# Reshaping a minibinder against receptor-type tyrosine-protein phosphatase S

An arginine sits on a β-strand of this target, a positive charge beside a patch of valine, isoleucine and phenylalanine. It belongs to an Ig-like C2-type domain of human receptor-type tyrosine-protein phosphatase S, which an 87-residue minibinder faces mainly with its third helix.

Target sequence: PRFIKEPKDQIGVSGGVASFVCQATGDPKPRVTWNKKGKKVNSQRFETIEFDESAGAVLRIQPLRTPRDENVYECVAQNSVGEITVHAKLT

Starting binder: NHHNAKIDAKLPKRPRRIVRILQRKIRPLRRRIRMLRRMIRILTKLATKANRKRIKRMKLKKRMMIVGLEQMIQRMQVRMQQIRQNA

Structure prediction before any mutation:
């Protein structure tokens, strides 16, 4: 697989919202997930919105709690052929 | 917002004007988000076994519109924060 849209680093405002967009392609079509510290993100304030027809997902965090949410988040795209990762920082 | 209002009142005229413009631009974006959220709630109520995939696709489109609007708001909020810190 390969990324066609990579997430950009974000600057957060406490109480606000941040979102990271990640999109991949490949054959077979890869699955896209979002991680924090090697773990799949928890859903309390963190929402993963999966694309319908293409391989992609948005990580949405609301409300932001700074500095608690400041971290490096990982987008992982994987299929039977391989796995790739890209990182995006929230500050 | 009360803390920011006190900071904003002490800003020089030009940066304060920029903050007010950004705040005015944010308000309609928030109204659009509220509308989209109402539409999603309506779509959730209309879901049946027969239309489940179509409703899911319609809800996803609205959620992606919300994400885009939230990113616009976030960029303006960051800009206002930077103005406040530099004052």
């Amino acid at each position: 697989p390969r990324f066609i849209k990579e997430p950009k680093d974000q600057i957060g405002v406490s109480g606000g919202v941040a979102s990271f967009v990640c999109q991949a392609t490949g054959d077979p079509k890869p699955r896209v997930t979002w991680n924090k510290k090697g773990k799949k993100v928890n859903s309390q304030r963190f929402e993963t919105i999966e694309f319908d027809e293409s391989a992609g997902a948005v990580l949405r965090i609301q409300p932001l709690r700074t500095p608690r949410d400041e971290n490096v988040y990982e987008c992982v795209a994987q299929n039977s052929v391989g796995e790739i990762t890209v990182h995006a920082k929230l500050t | 917002n009360h803390h920011n209002a006190k900071i904003d009142a002490k800003l020089p005229k030009r940066p304060r004007r920029i903050v007010r413009i950004l705040q005015r631009k944010i308000r309609p974006l928030r109204r659009r988000i509220r509308m989209l959220r109402r539409m999603i709630r309506i779509l959730t109520k209309l879901a049946t076994k027969a239309n489940r995939k179509r409703i899911k696709r319609m809800k996803l489109k609205k959620r992606m519109m919300i994400v885009g609007l939230e990113q616009m708001i976030q960029r303006m909020q960051v800009r206002m924060q930077q103005i406040r810190q530099n004052a």

Every structure and binding outcome here is a computer prediction, and none has been measured. Each mutant makes one substitution in the working design, the best binder so far.

## R63Y

Binder R63, on helix 3, forms a salt bridge with target E47 and rests against target I49. Tyrosine here is predicted to weaken binding greatly. The mutant has no reliable bound structure to inspect, but a rigid, neutral ring is probably a poor stand-in for a flexible, charged chain.

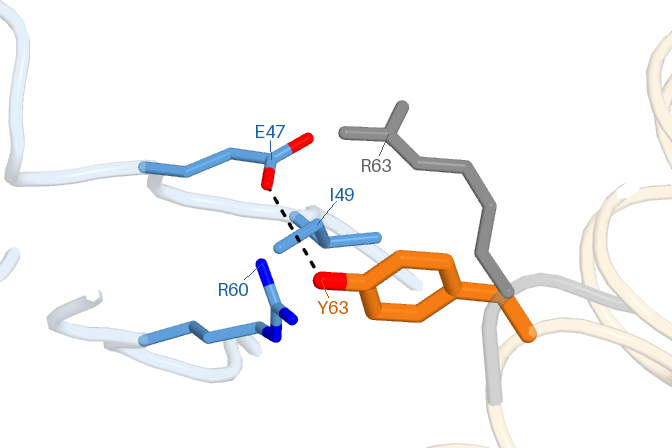
R63Y, with the old side chain in gray, the new one in orange, and target E47, I49 and R60 in blue. These views use one predicted model apiece and draw its polar contacts as dashes; the text follows the consensus of the predictions, so the two can differ.

## R63K

The same arginine, in contact with target E47 and I49, becomes lysine. Predicted affinity is higher, and R63K enters the working design.

Lysine keeps both interactions, and its smaller charged tip may fit more easily. Elsewhere, binder R57 and L60 leave target D52, and binder Q71 trades a hydrogen bond to target S19 for packing, so the source of the gain is uncertain.

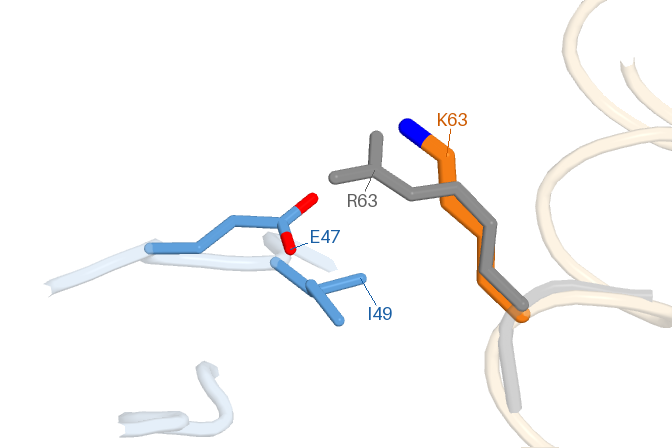
R63K beside target E47 and I49.

## Q77E

Binder Q77, on helix 3, only grazes target V13 and G16. Glutamate is expected to reduce affinity. It makes the same glancing contacts, so one possible cost is a charge placed beside a loop segment that offers it no partner.

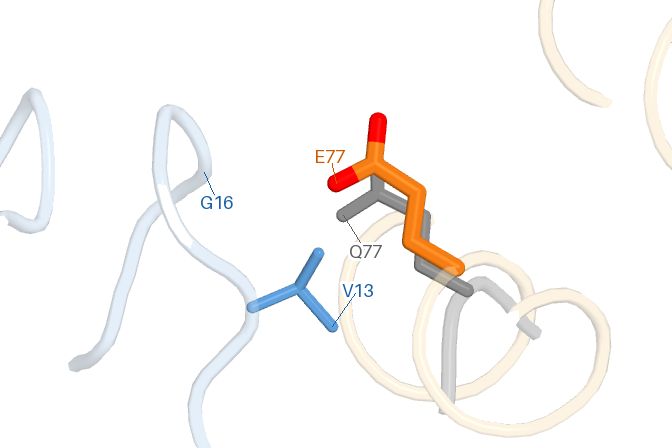
Q77E near target V13 and G16.

## K25R

Binder K25 lies on helix 2 and has no lasting contact with the target. The swap to arginine is predicted to weaken binding. Arginine does not engage the target either, and although binder L60 regains target D52, the contacts do not explain the result.

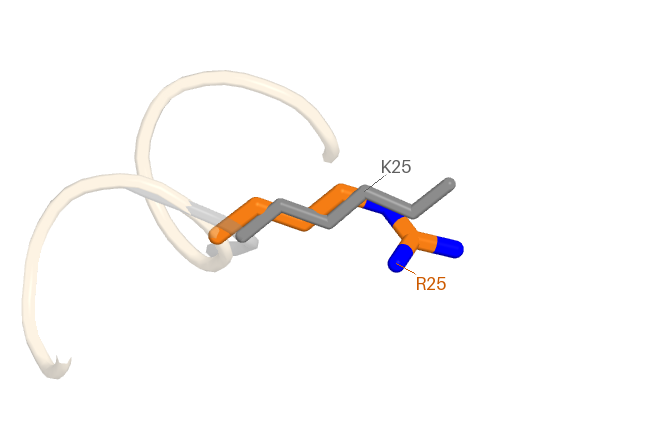
K25R, with no target residue close enough to show.

## E70A

On helix 3, binder E70 lies against target V17 and forms a salt bridge with target R60, the arginine on the strand. With alanine, predicted affinity is much lower. No dependable model of the complex emerges, plausibly because a methyl group can neither pair with the arginine nor cover the valine.

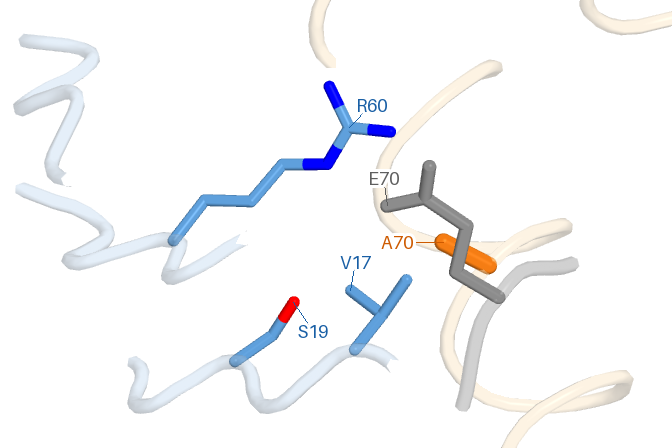
E70A with target V17, S19 and R60.

## Q71L

Binder Q71, next along the helix, sits against target S19 and hydrogen-bonds to its backbone. Leucine is expected to hurt badly. It still touches the serine but cannot make the hydrogen bond, which probably leaves a polar backbone group without a partner.

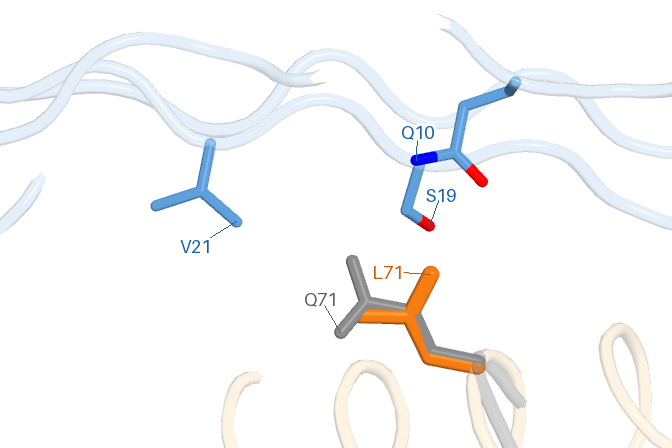
Q71L with target Q10, S19 and V21.

## Q74N

Binder Q74 reaches from helix 3 to hydrogen-bond with the backbone of target I11, in a loop. Shortening it to asparagine leaves predicted affinity about the same, and the working design keeps glutamine. The shorter amide also bonds to that backbone, which may be why little changes.

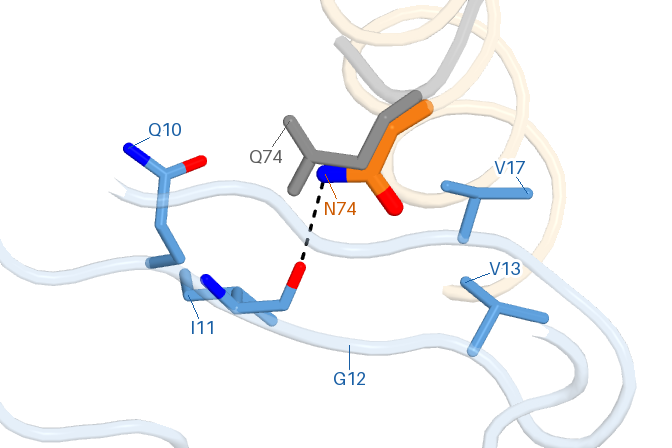
Q74N beside target Q10, I11, G12, V13 and V17.

## V67I

Binder V67, on helix 3, meets target V58. Isoleucine, one carbon larger, is predicted to weaken binding. It touches target I49 as well as V58, but added contact need not mean better fit: the bulk may crowd a spot that valine already fills.

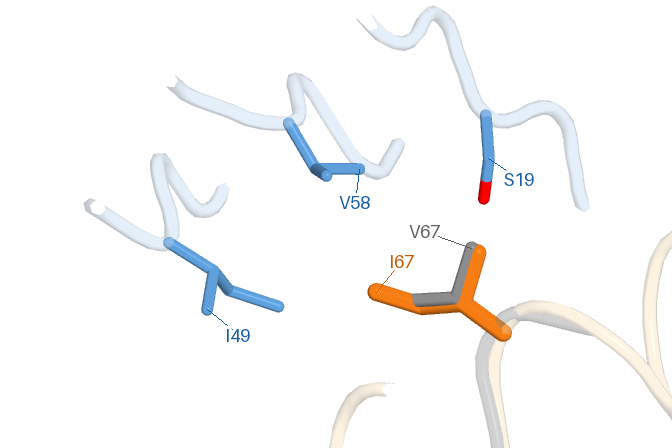
V67I with target S19, I49 and V58.

## K62L

Although it is on helix 3, binder K62 makes no consistent contact with the target. Leucine is expected to reduce affinity. It finds no partner either, while binder Q71 exchanges its packing and backbone bond at target S19 for a different hydrogen bond to that serine. The effect may therefore be indirect.

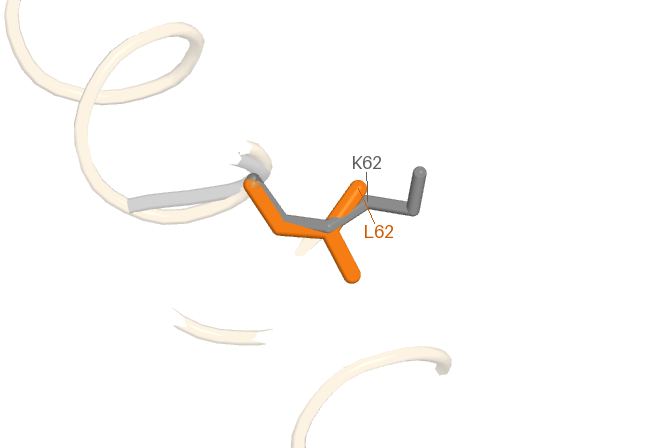
K62L, with no target residue in drawing range.

## V78W

Binder V78, toward the end of helix 3, leans on target I11. Predicted affinity is lower with tryptophan. The large ring still touches that isoleucine and gains no other partner, suggesting that the loop has no pocket to receive it.

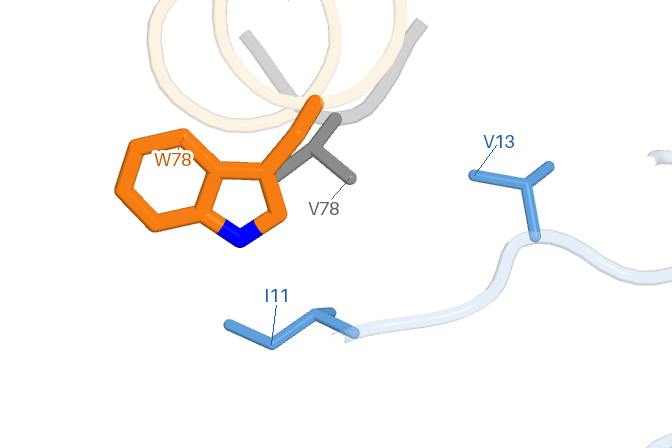
V78W beside target I11 and V13.

## M64S

Binder M64, on helix 3, lies across the hydrophobic target residues F51 and V58. Serine is predicted to weaken binding sharply. The binder can no longer be placed on the target with confidence, and the likely cause is that a small polar side chain leaves this patch uncovered.

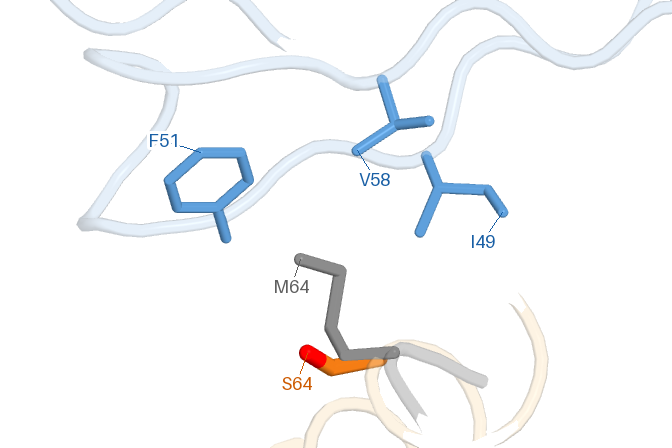
M64S with target I49, F51 and V58.

## Q71F

Phenylalanine replaces binder Q71, the hydrogen-bond partner of the target S19 backbone. A large drop in affinity is predicted.

The ring loses the serine and merely brushes target Q10, while binder Q81 picks up target V13. As with leucine, a nonpolar side chain seems unable to replace the amide's bond to the strand.

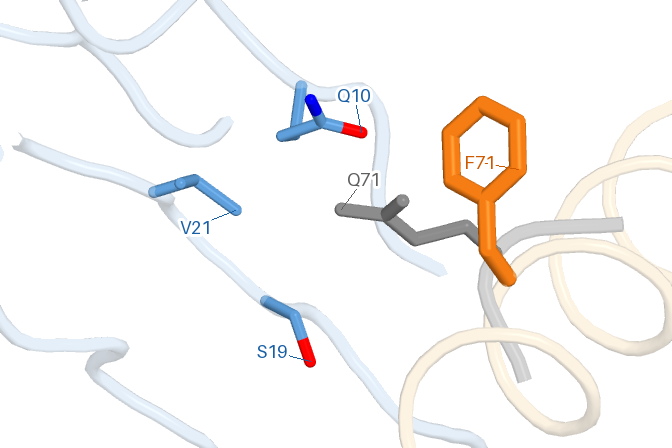
Q71F near target Q10, S19 and V21.

## L60M

Binder L60, on helix 3, rests on target F51. Methionine is expected to hurt. It spreads over target I49, E50 and F51, while binder K63 loses its salt bridge to target E47. The longer chain may disturb the local fit more than its new contacts repay.

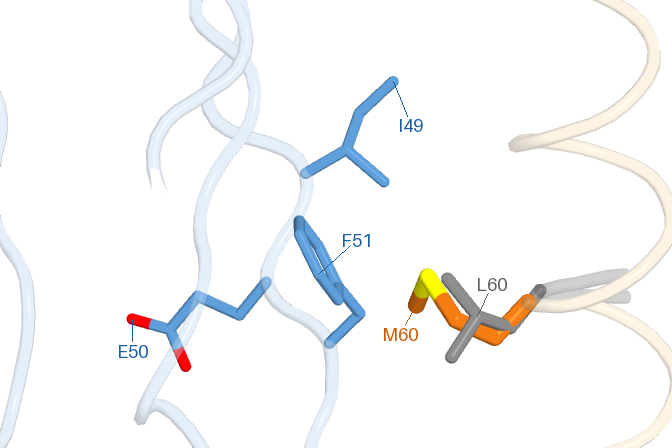
L60M against target I49, E50 and F51.

## V78I

Binder V78, in contact with target I11, now becomes isoleucine. Predicted affinity falls steeply. That contact survives, but binder Q71 loses its bond to the target S19 backbone. One added carbon may shift the helix enough to break an interaction two turns away.

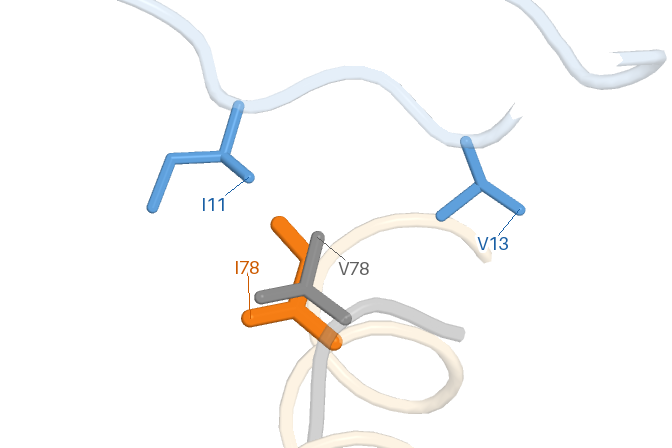
V78I with target I11 and V13.

## E70Q

Glutamine keeps the shape of binder E70, which touches target V17 and pairs with target R60, but removes its charge. This is expected to reduce affinity.

The amide stays against the valine and hydrogen-bonds to target R60 and Q62, while binder Q71 loses its backbone bond to target S19. Neutral hydrogen bonds appear to replace the salt bridge only in part.

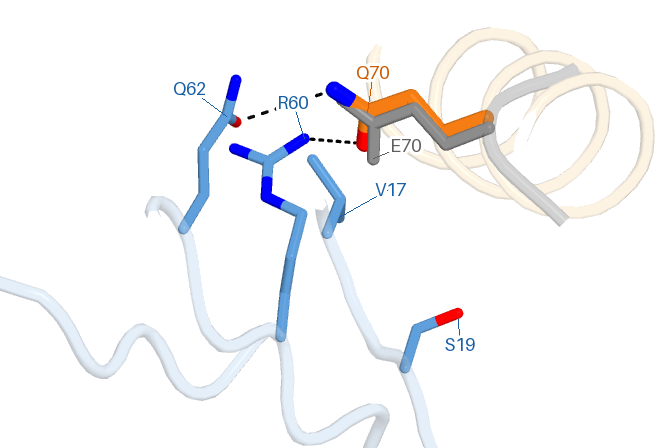
E70Q among target V17, S19, R60 and Q62.

## V78Y

Tyrosine takes the place of binder V78 against target I11. The mutant is predicted to bind more weakly. It retains that contact, but the distant bridge from binder K63 to target E47 disappears. Tryptophan, isoleucine and tyrosine together suggest that the position prefers a small side chain, although the penalty does not track size.

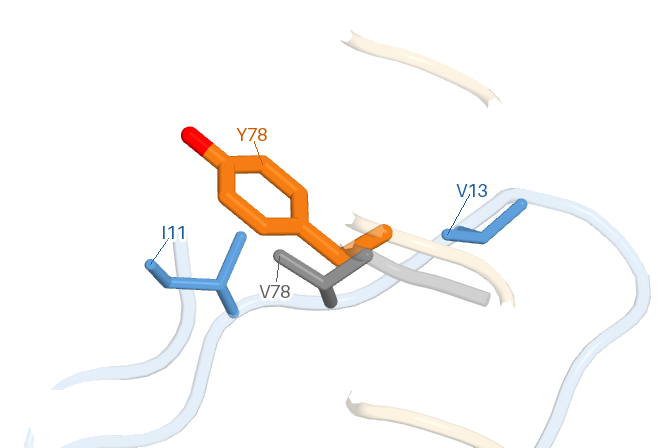
V78Y next to target I11 and V13.

## E70D

Aspartate keeps the charge of binder E70 but shortens its reach toward target V17 and R60. Predicted affinity is far lower.

Both contacts persist, yet binder Q71 loses its packing and backbone bond at target S19. The helix may have to move for the shorter acid to reach the arginine, at its neighbour's expense.

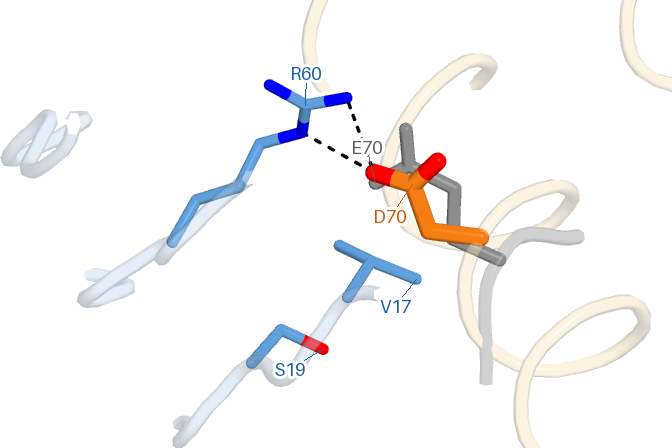
E70D with target V17, S19 and R60.

## Q74L

Binder Q74, hydrogen-bonded to the target I11 backbone, becomes leucine. The substitution is predicted to strengthen binding and joins R63K in the working design.

Leucine gives up the bond and settles against target V13 and A18. Binder V78 also gains target V13, while binder K63 loses its bridge to target E47. Nonpolar packing in this corner seems worth more than the bond that either glutamine or asparagine supplies.

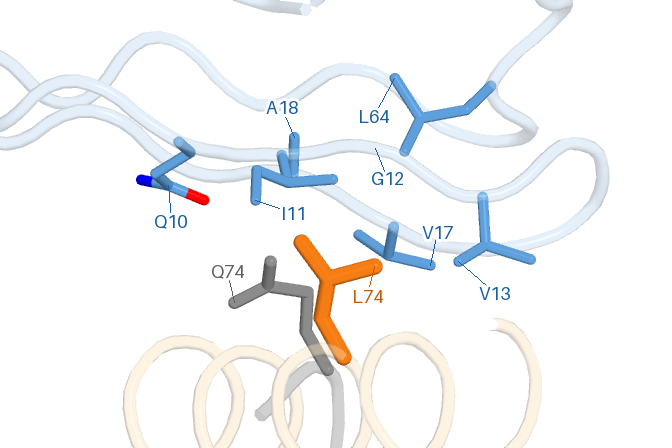
Q74L among target residues including I11, G12, V13, A18 and L64.

## R75P

Binder R75, on helix 3, has no stable partner on the target. Proline is expected to enhance affinity, and the working design takes it up.

Proline makes no steady contact either, but binder V78 gains target G12 as binder L74 leaves target V13. Proline lacks a backbone NH and often bends a helix, so it may adjust how this stretch meets the loop. The contacts alone cannot confirm that.

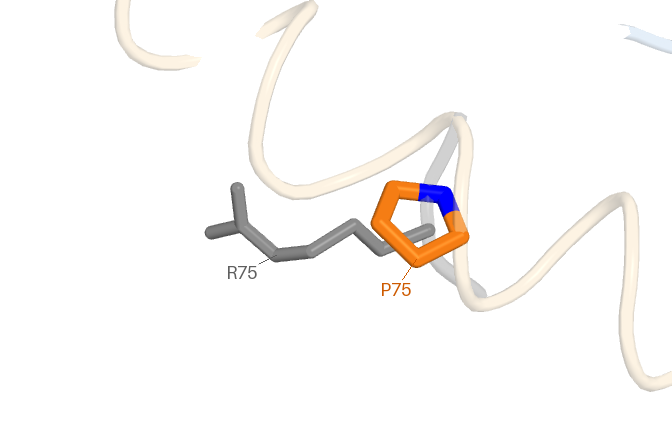
R75P, with no target residue near enough to draw.

## R63K/Q74L/R75P

The best design overall carries R63K/Q74L/R75P. Its predicted affinity is much higher than that of the starting binder, and its interface is modelled with confidence.

Final binder: NHHNAKIDAKLPKRPRRIVRILQRKIRPLRRRIRMLRRMIRILTKLATKANRKRIKRMKLKKKMMIVGLEQMILPMQVRMQQIRQNA

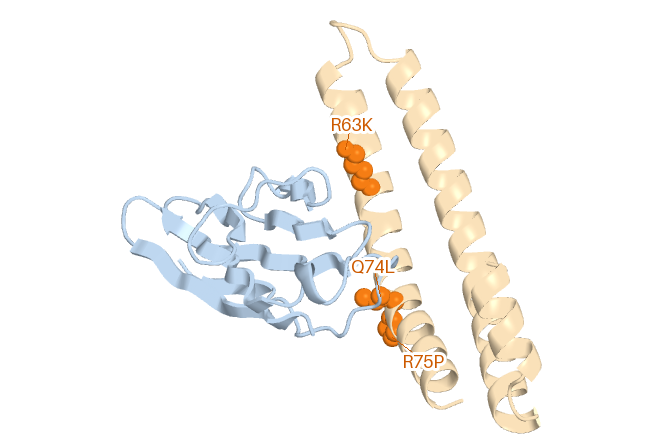
The final complex, with the target in pale blue, the binder in pale orange and the R63K/Q74L/R75P side chains as orange spheres.

## What this target wants from a binder

The predictions favor a helix with a precise polar centre between two hydrophobic patches. At the centre, binder E70 pairs with target R60 and covers target V17, and both its charge and its length appear to matter. Binder Q71 supplies an amide for the target S19 backbone.

On one side, binder L60, M64 and V67 cover target F51 and V58, with methionine strongly preferred to serine at position 64. On the other, binder L74 meets target G12, A18 and L64 in the final model, while the small V78 lies along target I11, G12 and V13, and binder Q81 also touches that valine. Lysine is the favored residue of those tried at binder position 63, though its salt bridge is absent from the final model. Proline is favored at position 75, probably for an indirect reason.

The predictions disfavor shortening or neutralizing binder E70, making Q71 nonpolar, and placing tyrosine at 63 or glutamate at 77. Even binder K25 and K62, away from the contact surface, are better left alone than given the substitutions tried. At binder positions 60, 67 and 78, the predictions favor the existing leucine and valines over longer or bulkier side chains, even ones that touch more of the target.